Q: What surface of the target does the binder cover?

A: The target is a bacterial metallopeptidase family protein. The binder, a nanobody, covers a patch made mostly of helices and loops, where acidic side chains lie among aromatic and aliphatic ones.

Q: Here is the target sequence: MSDRPLQLTTEAFARIVEQAIARIPEEIRAVLDNVLISVKDRPTAAMLAEVGLGPDEPLFGIFLGVPLNERSLADPPLYPDTIHIFQDPLEEYCATREQLIEEIEITVVHEIAHFVGFSDEELERLGYG

And the starting nanobody, numbered sequentially along its chain: EVQLVESGGRLVRTGGSLRLSCAASGFTFSKYHMGWFRQAPGKEREVVAAIMKYGDKTWHADSVKGRFTISRDNAKNTVYLQMNSLKPEDTAVYYCAAGHYFRWGASSYKYWGQGTQVTVSS

Predicted complex (target, then binder):
Amino acid sequence: MSDRPLQLTTEAFARIVEQAIARIPEEIRAVLDNVLISVKDRPTAAMLAEVGLGPDEPLFGIFLGVPLNERSLADPPLYPDTIHIFQDPLEEYCATREQLIEEIEITVVHEIAHFVGFSDEELERLGYG
Amino acid sequence: EVQLVESGGRLVRTGGSLRLSCAASGFTFSKYHMGWFRQAPGKEREVVAAIMKYGDKTWHADSVKGRFTISRDNAKNTVYLQMNSLKPEDTAVYYCAAGHYFRWGASSYKYWGQGTQVTVSS
């Protein structure tokens, strides 16, 4: 049986995102109680530039928000802290449902690490180093 | 101890070909995405090509697309860069890198080799 490119509906992709988040260790997953997970088709040029990427370079996800150690308690931001997951790059670079789940899990963990300031040692202990 | 050891860099003429190899040890190679970077004198290090840990999806910078091909052999813990139609502007130290998080920026890669020099003469 030959492999084919993944082309999921929005609903099917969202379910895979939920499956991926469920695999994240509880210690890390609890951080997401205050973070939105948003699915978009692909990153904007501004998002790519923010992480130092050129316009044709793929990006699976990005955190948008103020890190916890910089947050103002007086004024909430105009929008909630959000991790954007980019469906088109993920489907282009993953051949199977299992690969999608794995890459989304890794993406969310690393974006959370930027948000909460997890040390490299903590990520390594949890298998995401 | 983690090691990435590049080899195969040498002097070649414009239009020539080279194959770079990077032997990995000290970590579970099949769990890491791999990349090739290069740094020319006086320039910032740049990503040249990247390959998913699954082995079937690759990315190449526009400057090398169609001329360079990244590949990996998980059984030999080795990543390769086949370089064809070489130009003087390809002259650089080439670095192999390994990361668990698939992103093209150098800060996303955890393990790095010491580099191998490629020089392309007129």

How are its variants judged?

A: Each is compared with the template, the best design so far. All structures and binding outcomes are computer predictions, not measurements.

Q: The first trial changes the nanobody's Y to G at position 54, Y to D at position 101 and K to H at position 110. Does binding improve?

A: No, predicted binding declines sharply. In the template, Y54 in CDR2 lies against target Q99, E102 and E103, hydrogen bonding to both glutamates. In CDR3, Y101 touches target I106, T107 and H110 and hydrogen bonds to E111, while binder K110 pairs with target E124. The variant has no reliable pose, so the blame cannot be divided.

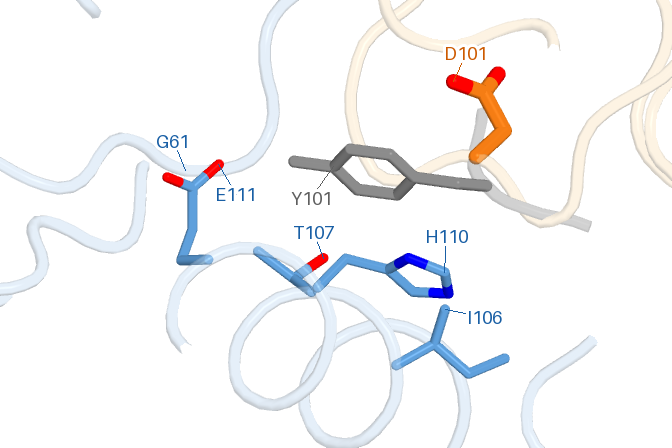
Y to D at position 101, with the old side chain gray, the new orange, and target residues including H110 and E111 blue. Only one of the repeated predictions is pictured each time, with dashes for its possible hydrogen bonds; the text goes by what most predictions agree on, which may be fewer bonds.

Q: What is the effect of Y to G at position 54, H to R at position 100 and Y to A at position 101?

A: Strongly negative, by prediction. No dependable complex emerges. Removing both tyrosine rings probably strips away much of the packing, and H100 in CDR3, which rests on target I106 and Y128, changes too.

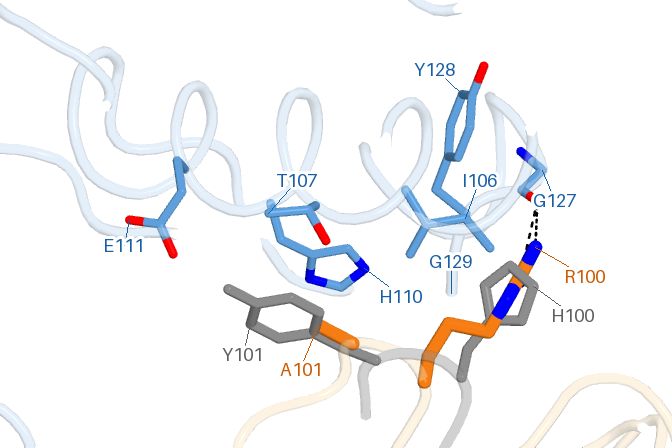
H to R at position 100 and Y to A at position 101, near target I106, H110 and Y128.

Q: Does H to R at position 100 alone compromise recognition?

A: No, predicted recognition is about the same, and the template stays. Arginine trades packing against target I106 and Y128 for a hydrogen bond to the G127 backbone, apparently an even exchange.

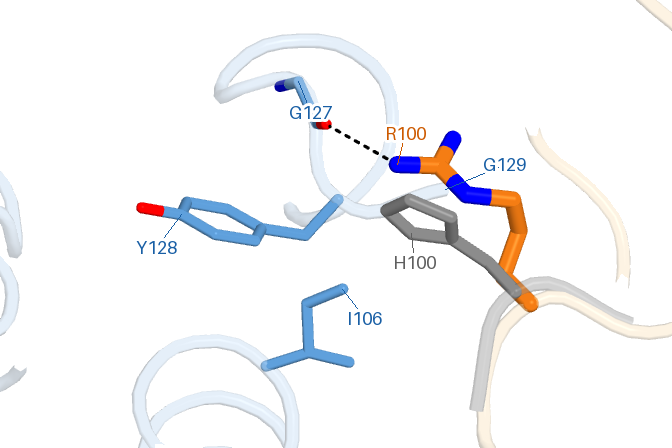
H to R at position 100, beside target I106, G127 and Y128.

Q: What comes of M to I at position 52, Y to G at position 54 and H to R at position 100?

A: A large predicted reduction, with no trustworthy pose. The template's M52, in CDR2, nestles against target F60, Y93 and E103. Since the arginine alone is neutral, suspicion falls on the CDR2 mutations.

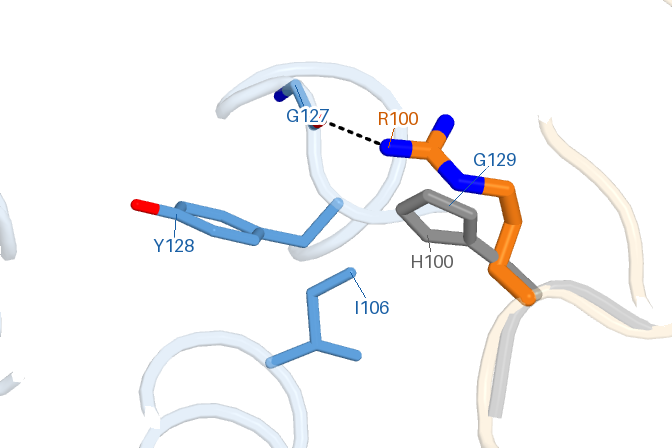
H to R at position 100, with target I106 and G127 to G129.

Q: Would K to F at position 53, F to V at position 102 and Y to R at position 111 leave binding unaffected?

A: No, it is expected to drop steeply. Binder K53 forms salt bridges with target E102 and E103, binder F102 meets target F60 and Y93, and binder Y111 only grazes target E124. The variant cannot be placed reliably, but losing the lysine's charge and the ring at 102 could both hurt.

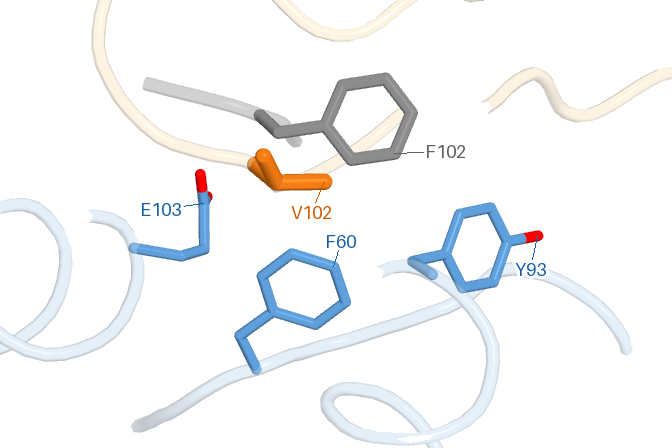
F to V at position 102, near target F60, Y93 and E103.

Q: Does M to V at position 52 improve on the template?

A: No, modelled binding declines greatly, leaving no convincing pose. Short, branched valine probably cannot reach across target F60, Y93 and E103 as flexible methionine does.

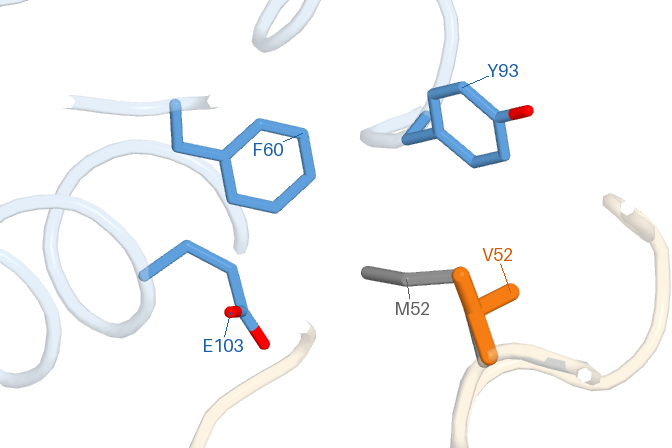
M to V at position 52, facing target F60, Y93 and E103.

Q: Take Y to G at position 54, D to N at position 56 and Y to A at position 101. Positive, negative or null?

A: Heavily negative in the prediction. Binder D56 merely brushes target A95, so the two missing tyrosines are likelier causes, though there is no reliable structure to check.

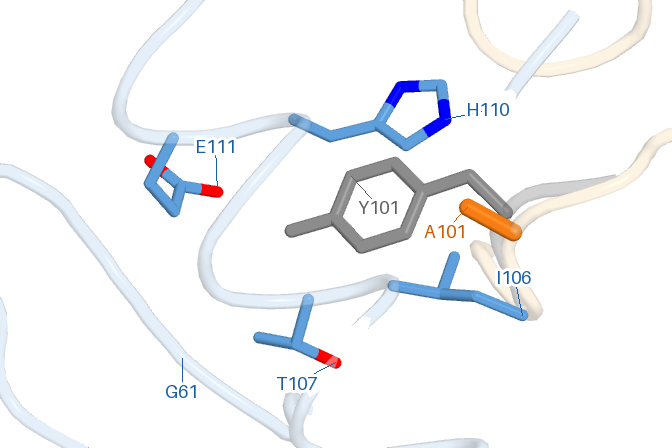
Y to A at position 101, near target I106, T107, H110 and E111.

Q: Do D to E at position 56, H to R at position 100 and Y to I at position 101 compromise recognition?

A: No, predicted recognition improves, and all three enter the template. Binder E56 only skims target A95 and Q99. R100 rests on target Y128 and hydrogen bonds to the G127 and Y128 backbones. I101 keeps the packing against target I106 and H110 without the bond to E111, suggesting that nonpolar bulk suffices there. Elsewhere, binder F102 and W104 gain contacts along target D56 to P58, while binder W59 loses its packing. No single mutation can take the credit.

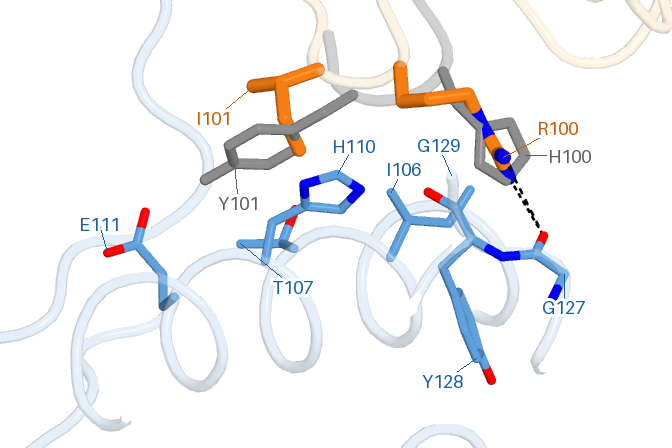
H to R at position 100 and Y to I at position 101, near target I106, H110, G127 and Y128.

Q: What is the outcome of Y to G at position 54, R to Y at position 103 and G to A at position 105?

A: A large reduction in computed binding, with the pose unresolved. Besides losing Y54, the binder gives up R103's salt bridge to target E111 and alters G105, whose backbone hydrogen bonds to target E57. Any of these could contribute.

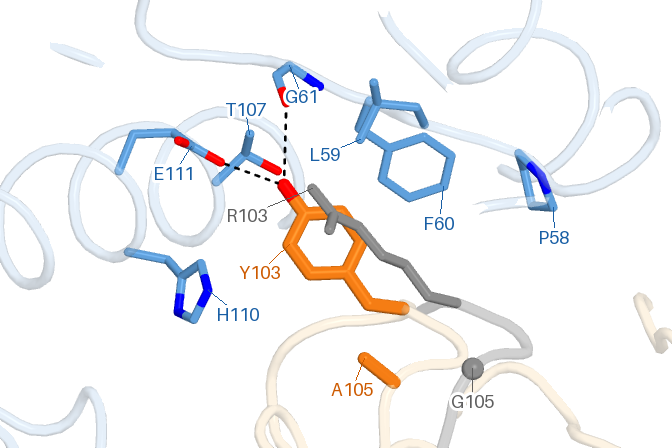
R to Y at position 103 and G to A at position 105, near target P58 to G61 and E111.

Q: Is binding unaffected by K to Q at position 53, Y to Q at position 54 and K to L at position 57?

A: No, it is predicted to fall a long way, and no credible complex forms. Glutamine supplies neither K53's charge nor Y54's ring opposite target E102 and E103. Replacing binder K57, which leans on target Y93, removes another positive charge near an acidic surface.

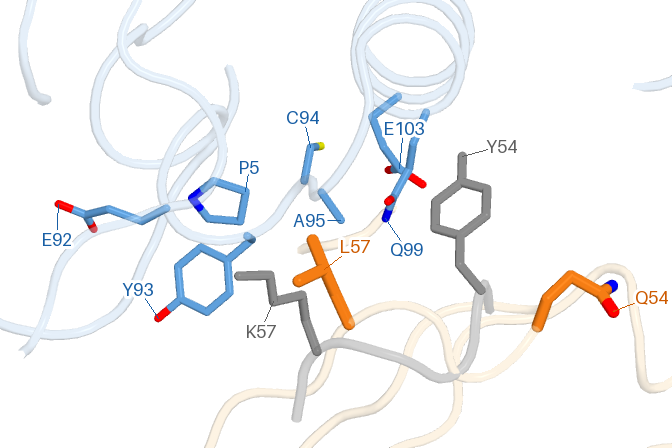
K to L at position 57 and Y to Q at position 54, near target Y93, Q99 and E103.

Q: On this template, does M to V at position 52 improve binding?

A: No, predicted binding again declines severely, without a settled pose. The carried mutations apparently cannot replace methionine's fit against target F60, Y93 and E103.

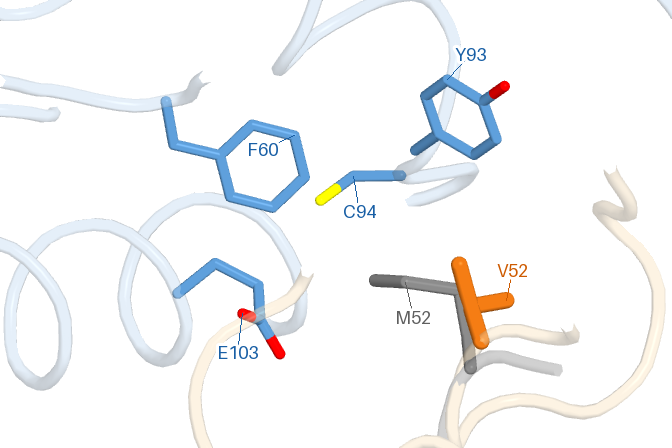
M to V at position 52, with target F60, Y93, C94 and E103.

Q: How do E to D at position 56, R to Y at position 100 and G to A at position 105 affect affinity?

A: Positively, by prediction, and this becomes the template. Y100 keeps the hydrogen bond to the target's G127 backbone while spreading its ring over I106, Y128 and G129. That broader packing may help, though it is not tested alone. Binder D56 remains peripheral. A105 loses the backbone bond to target E57 and lightly touches G52 and L53, while binder W104 loses its packing on target D56 and its bond to E57.

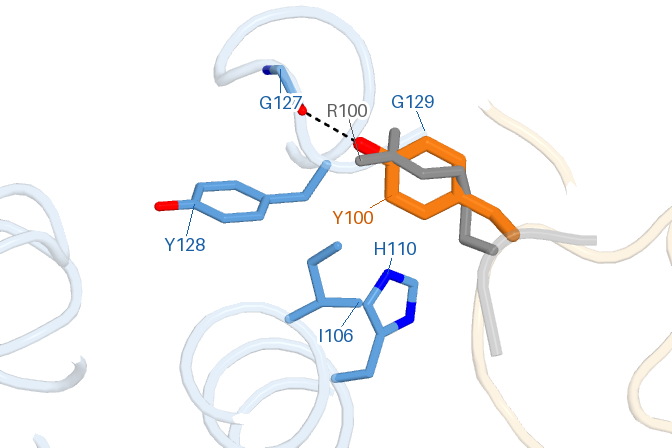
R to Y at position 100, beside target I106 and G127 to G129.

Q: Does F to R at position 102 compromise recognition?

A: Yes, badly, according to the prediction, which finds no firm pose. F102 sits against target P58, F60 and Y93, a largely nonpolar patch that probably accommodates a charge poorly, even on an acidic target.

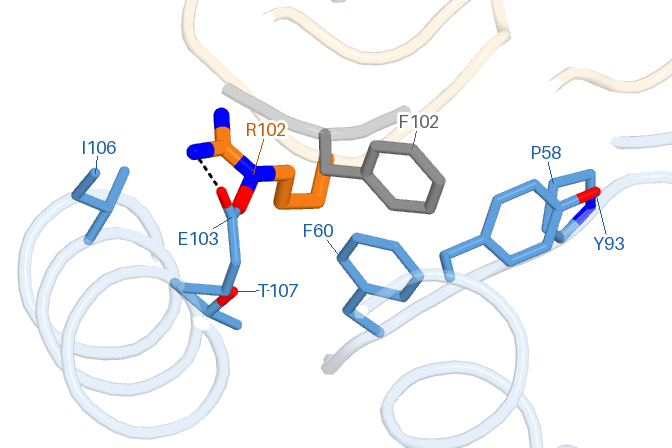
F to R at position 102, facing target P58, F60 and Y93.

Q: What does M to V at position 52 do now?

A: It reduces predicted binding. This time a pose is available: valine retains target Y93 but loses F60 and E103, consistent with insufficient reach. Binder Y54 also stops packing against target E102, and a new hydrogen bond from binder R103 to the target's G61 backbone does not compensate.

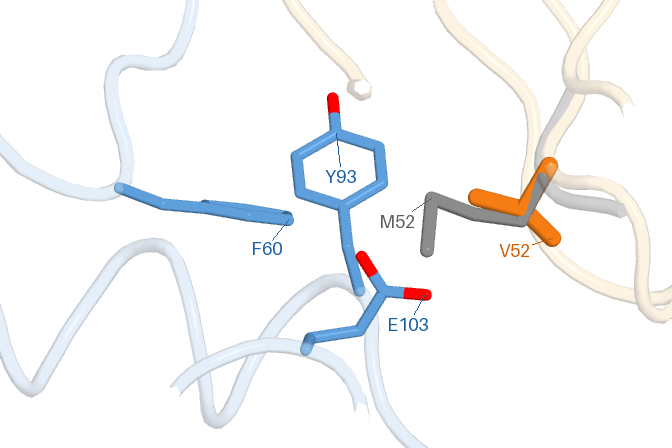
M to V at position 52, beside target F60, Y93 and E103.

Q: Would F to L at position 102 leave binding unchanged?

A: No, modelled binding drops sharply. Leucine still meets target F60 and Y93 but misses P58. Binder M52 also loses packing with target F60, and binder Y54 with target E102. Being hydrophobic seems insufficient here, and the ring's size and shape may support neighbouring contacts.

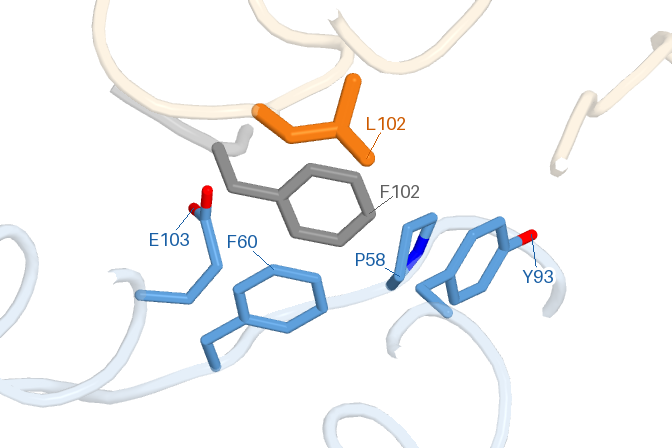
F to L at position 102, near target P58, F60 and Y93.

Q: Does K to E at position 110 give better binding than the template?

A: No, predicted binding declines. The salt bridge to target E124 disappears, and glutamate finds no lasting partner, plausibly because like charges repel. Binder W104 regains contact with target D56 without making up the loss.

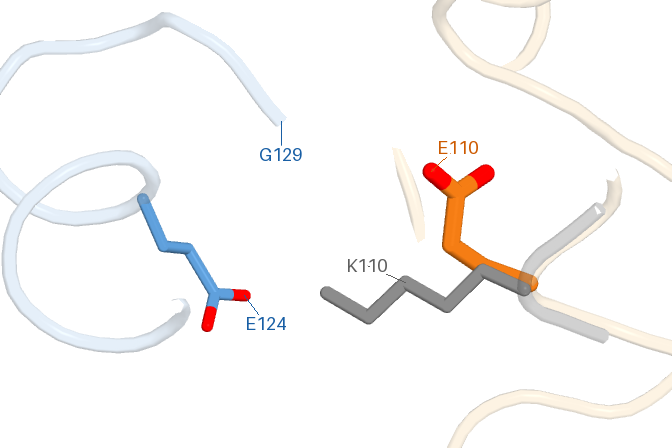
K to E at position 110, with target E124 and G129.

Q: Is Y to R at position 54 positive, negative or null?

A: Strongly negative, as computed, with no dependable pose. Arginine might seem suited to target E102 and E103, but tyrosine both hydrogen bonds to them and packs against them and Q99. Charge alone apparently cannot replace that fit.

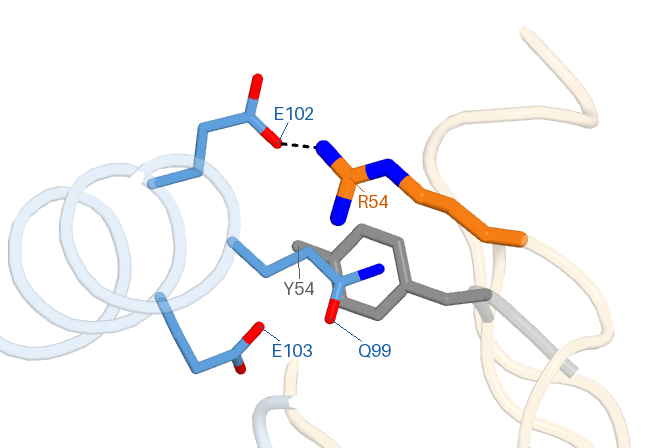
Y to R at position 54, facing target Q99, E102 and E103.

Q: Does Y to L at position 109 compromise recognition?

A: No, predicted recognition improves greatly, and leucine joins the template. Neither residue at this CDR3 position makes steady contact with the target. Elsewhere, binder R103 gains a hydrogen bond to the target's G61 backbone and binder A105 settles against target G52. Meanwhile binder W104 leaves target E57 and P58, and binder K110 parts from target E124. The loop may rearrange, but these contacts do not readily explain so large a gain.

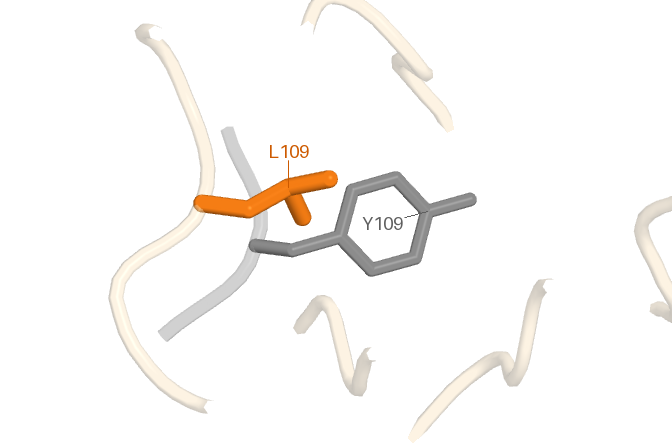
Y to L at position 109, with no target residue close enough to draw.

Q: Which variant ranks best overall?

A: The one carrying Y100, I101, A105 and L109, predicted to bind far better than the start: EVQLVESGGRLVRTGGSLRLSCAASGFTFSKYHMGWFRQAPGKEREVVAAIMKYGDKTWHADSVKGRFTISRDNAKNTVYLQMNSLKPEDTAVYYCAAGYIFRWAASSLKYWGQGTQVTVSS

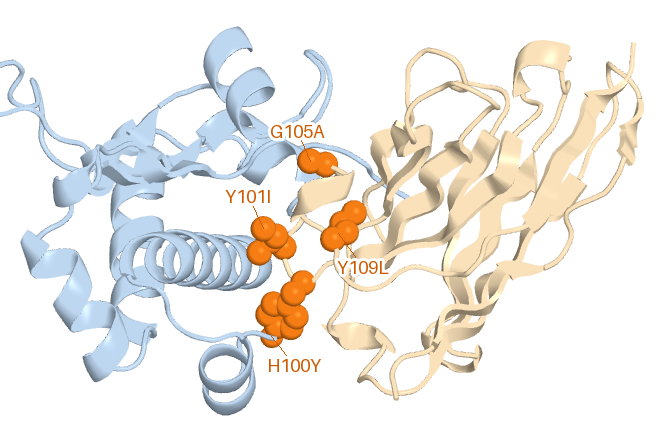
The whole complex, with the target pale blue, the binder pale orange and side chains that differ from the start as orange spheres.

Q: What does this target want from a binder?

A: The predictions favor a closely fitted nonpolar core, with the binder's long M52 and aromatic F102 against target F60 and Y93, and its Y54 packing and hydrogen bonding at target E102 and E103.

Around that core, they favor positive charges facing acids: binder K53 with target E102 and E103, binder R103 with target E111, and binder K110 with target E124 or, in the best design, D120. Of these, only K110 is tested alone. The best design also places Y100 on the target's C-terminal residues, I101 on target H110 and small A105 on target G52 and L53, though each arrives alongside other mutations. Away from direct contact, leucine is preferred to tyrosine at binder position 109.

The predictions argue against shortening M52 to valine, replacing the ring of Y54 or F102, and reversing K110's charge. Acidic as this target is, they do not favor arginine in place of either ring.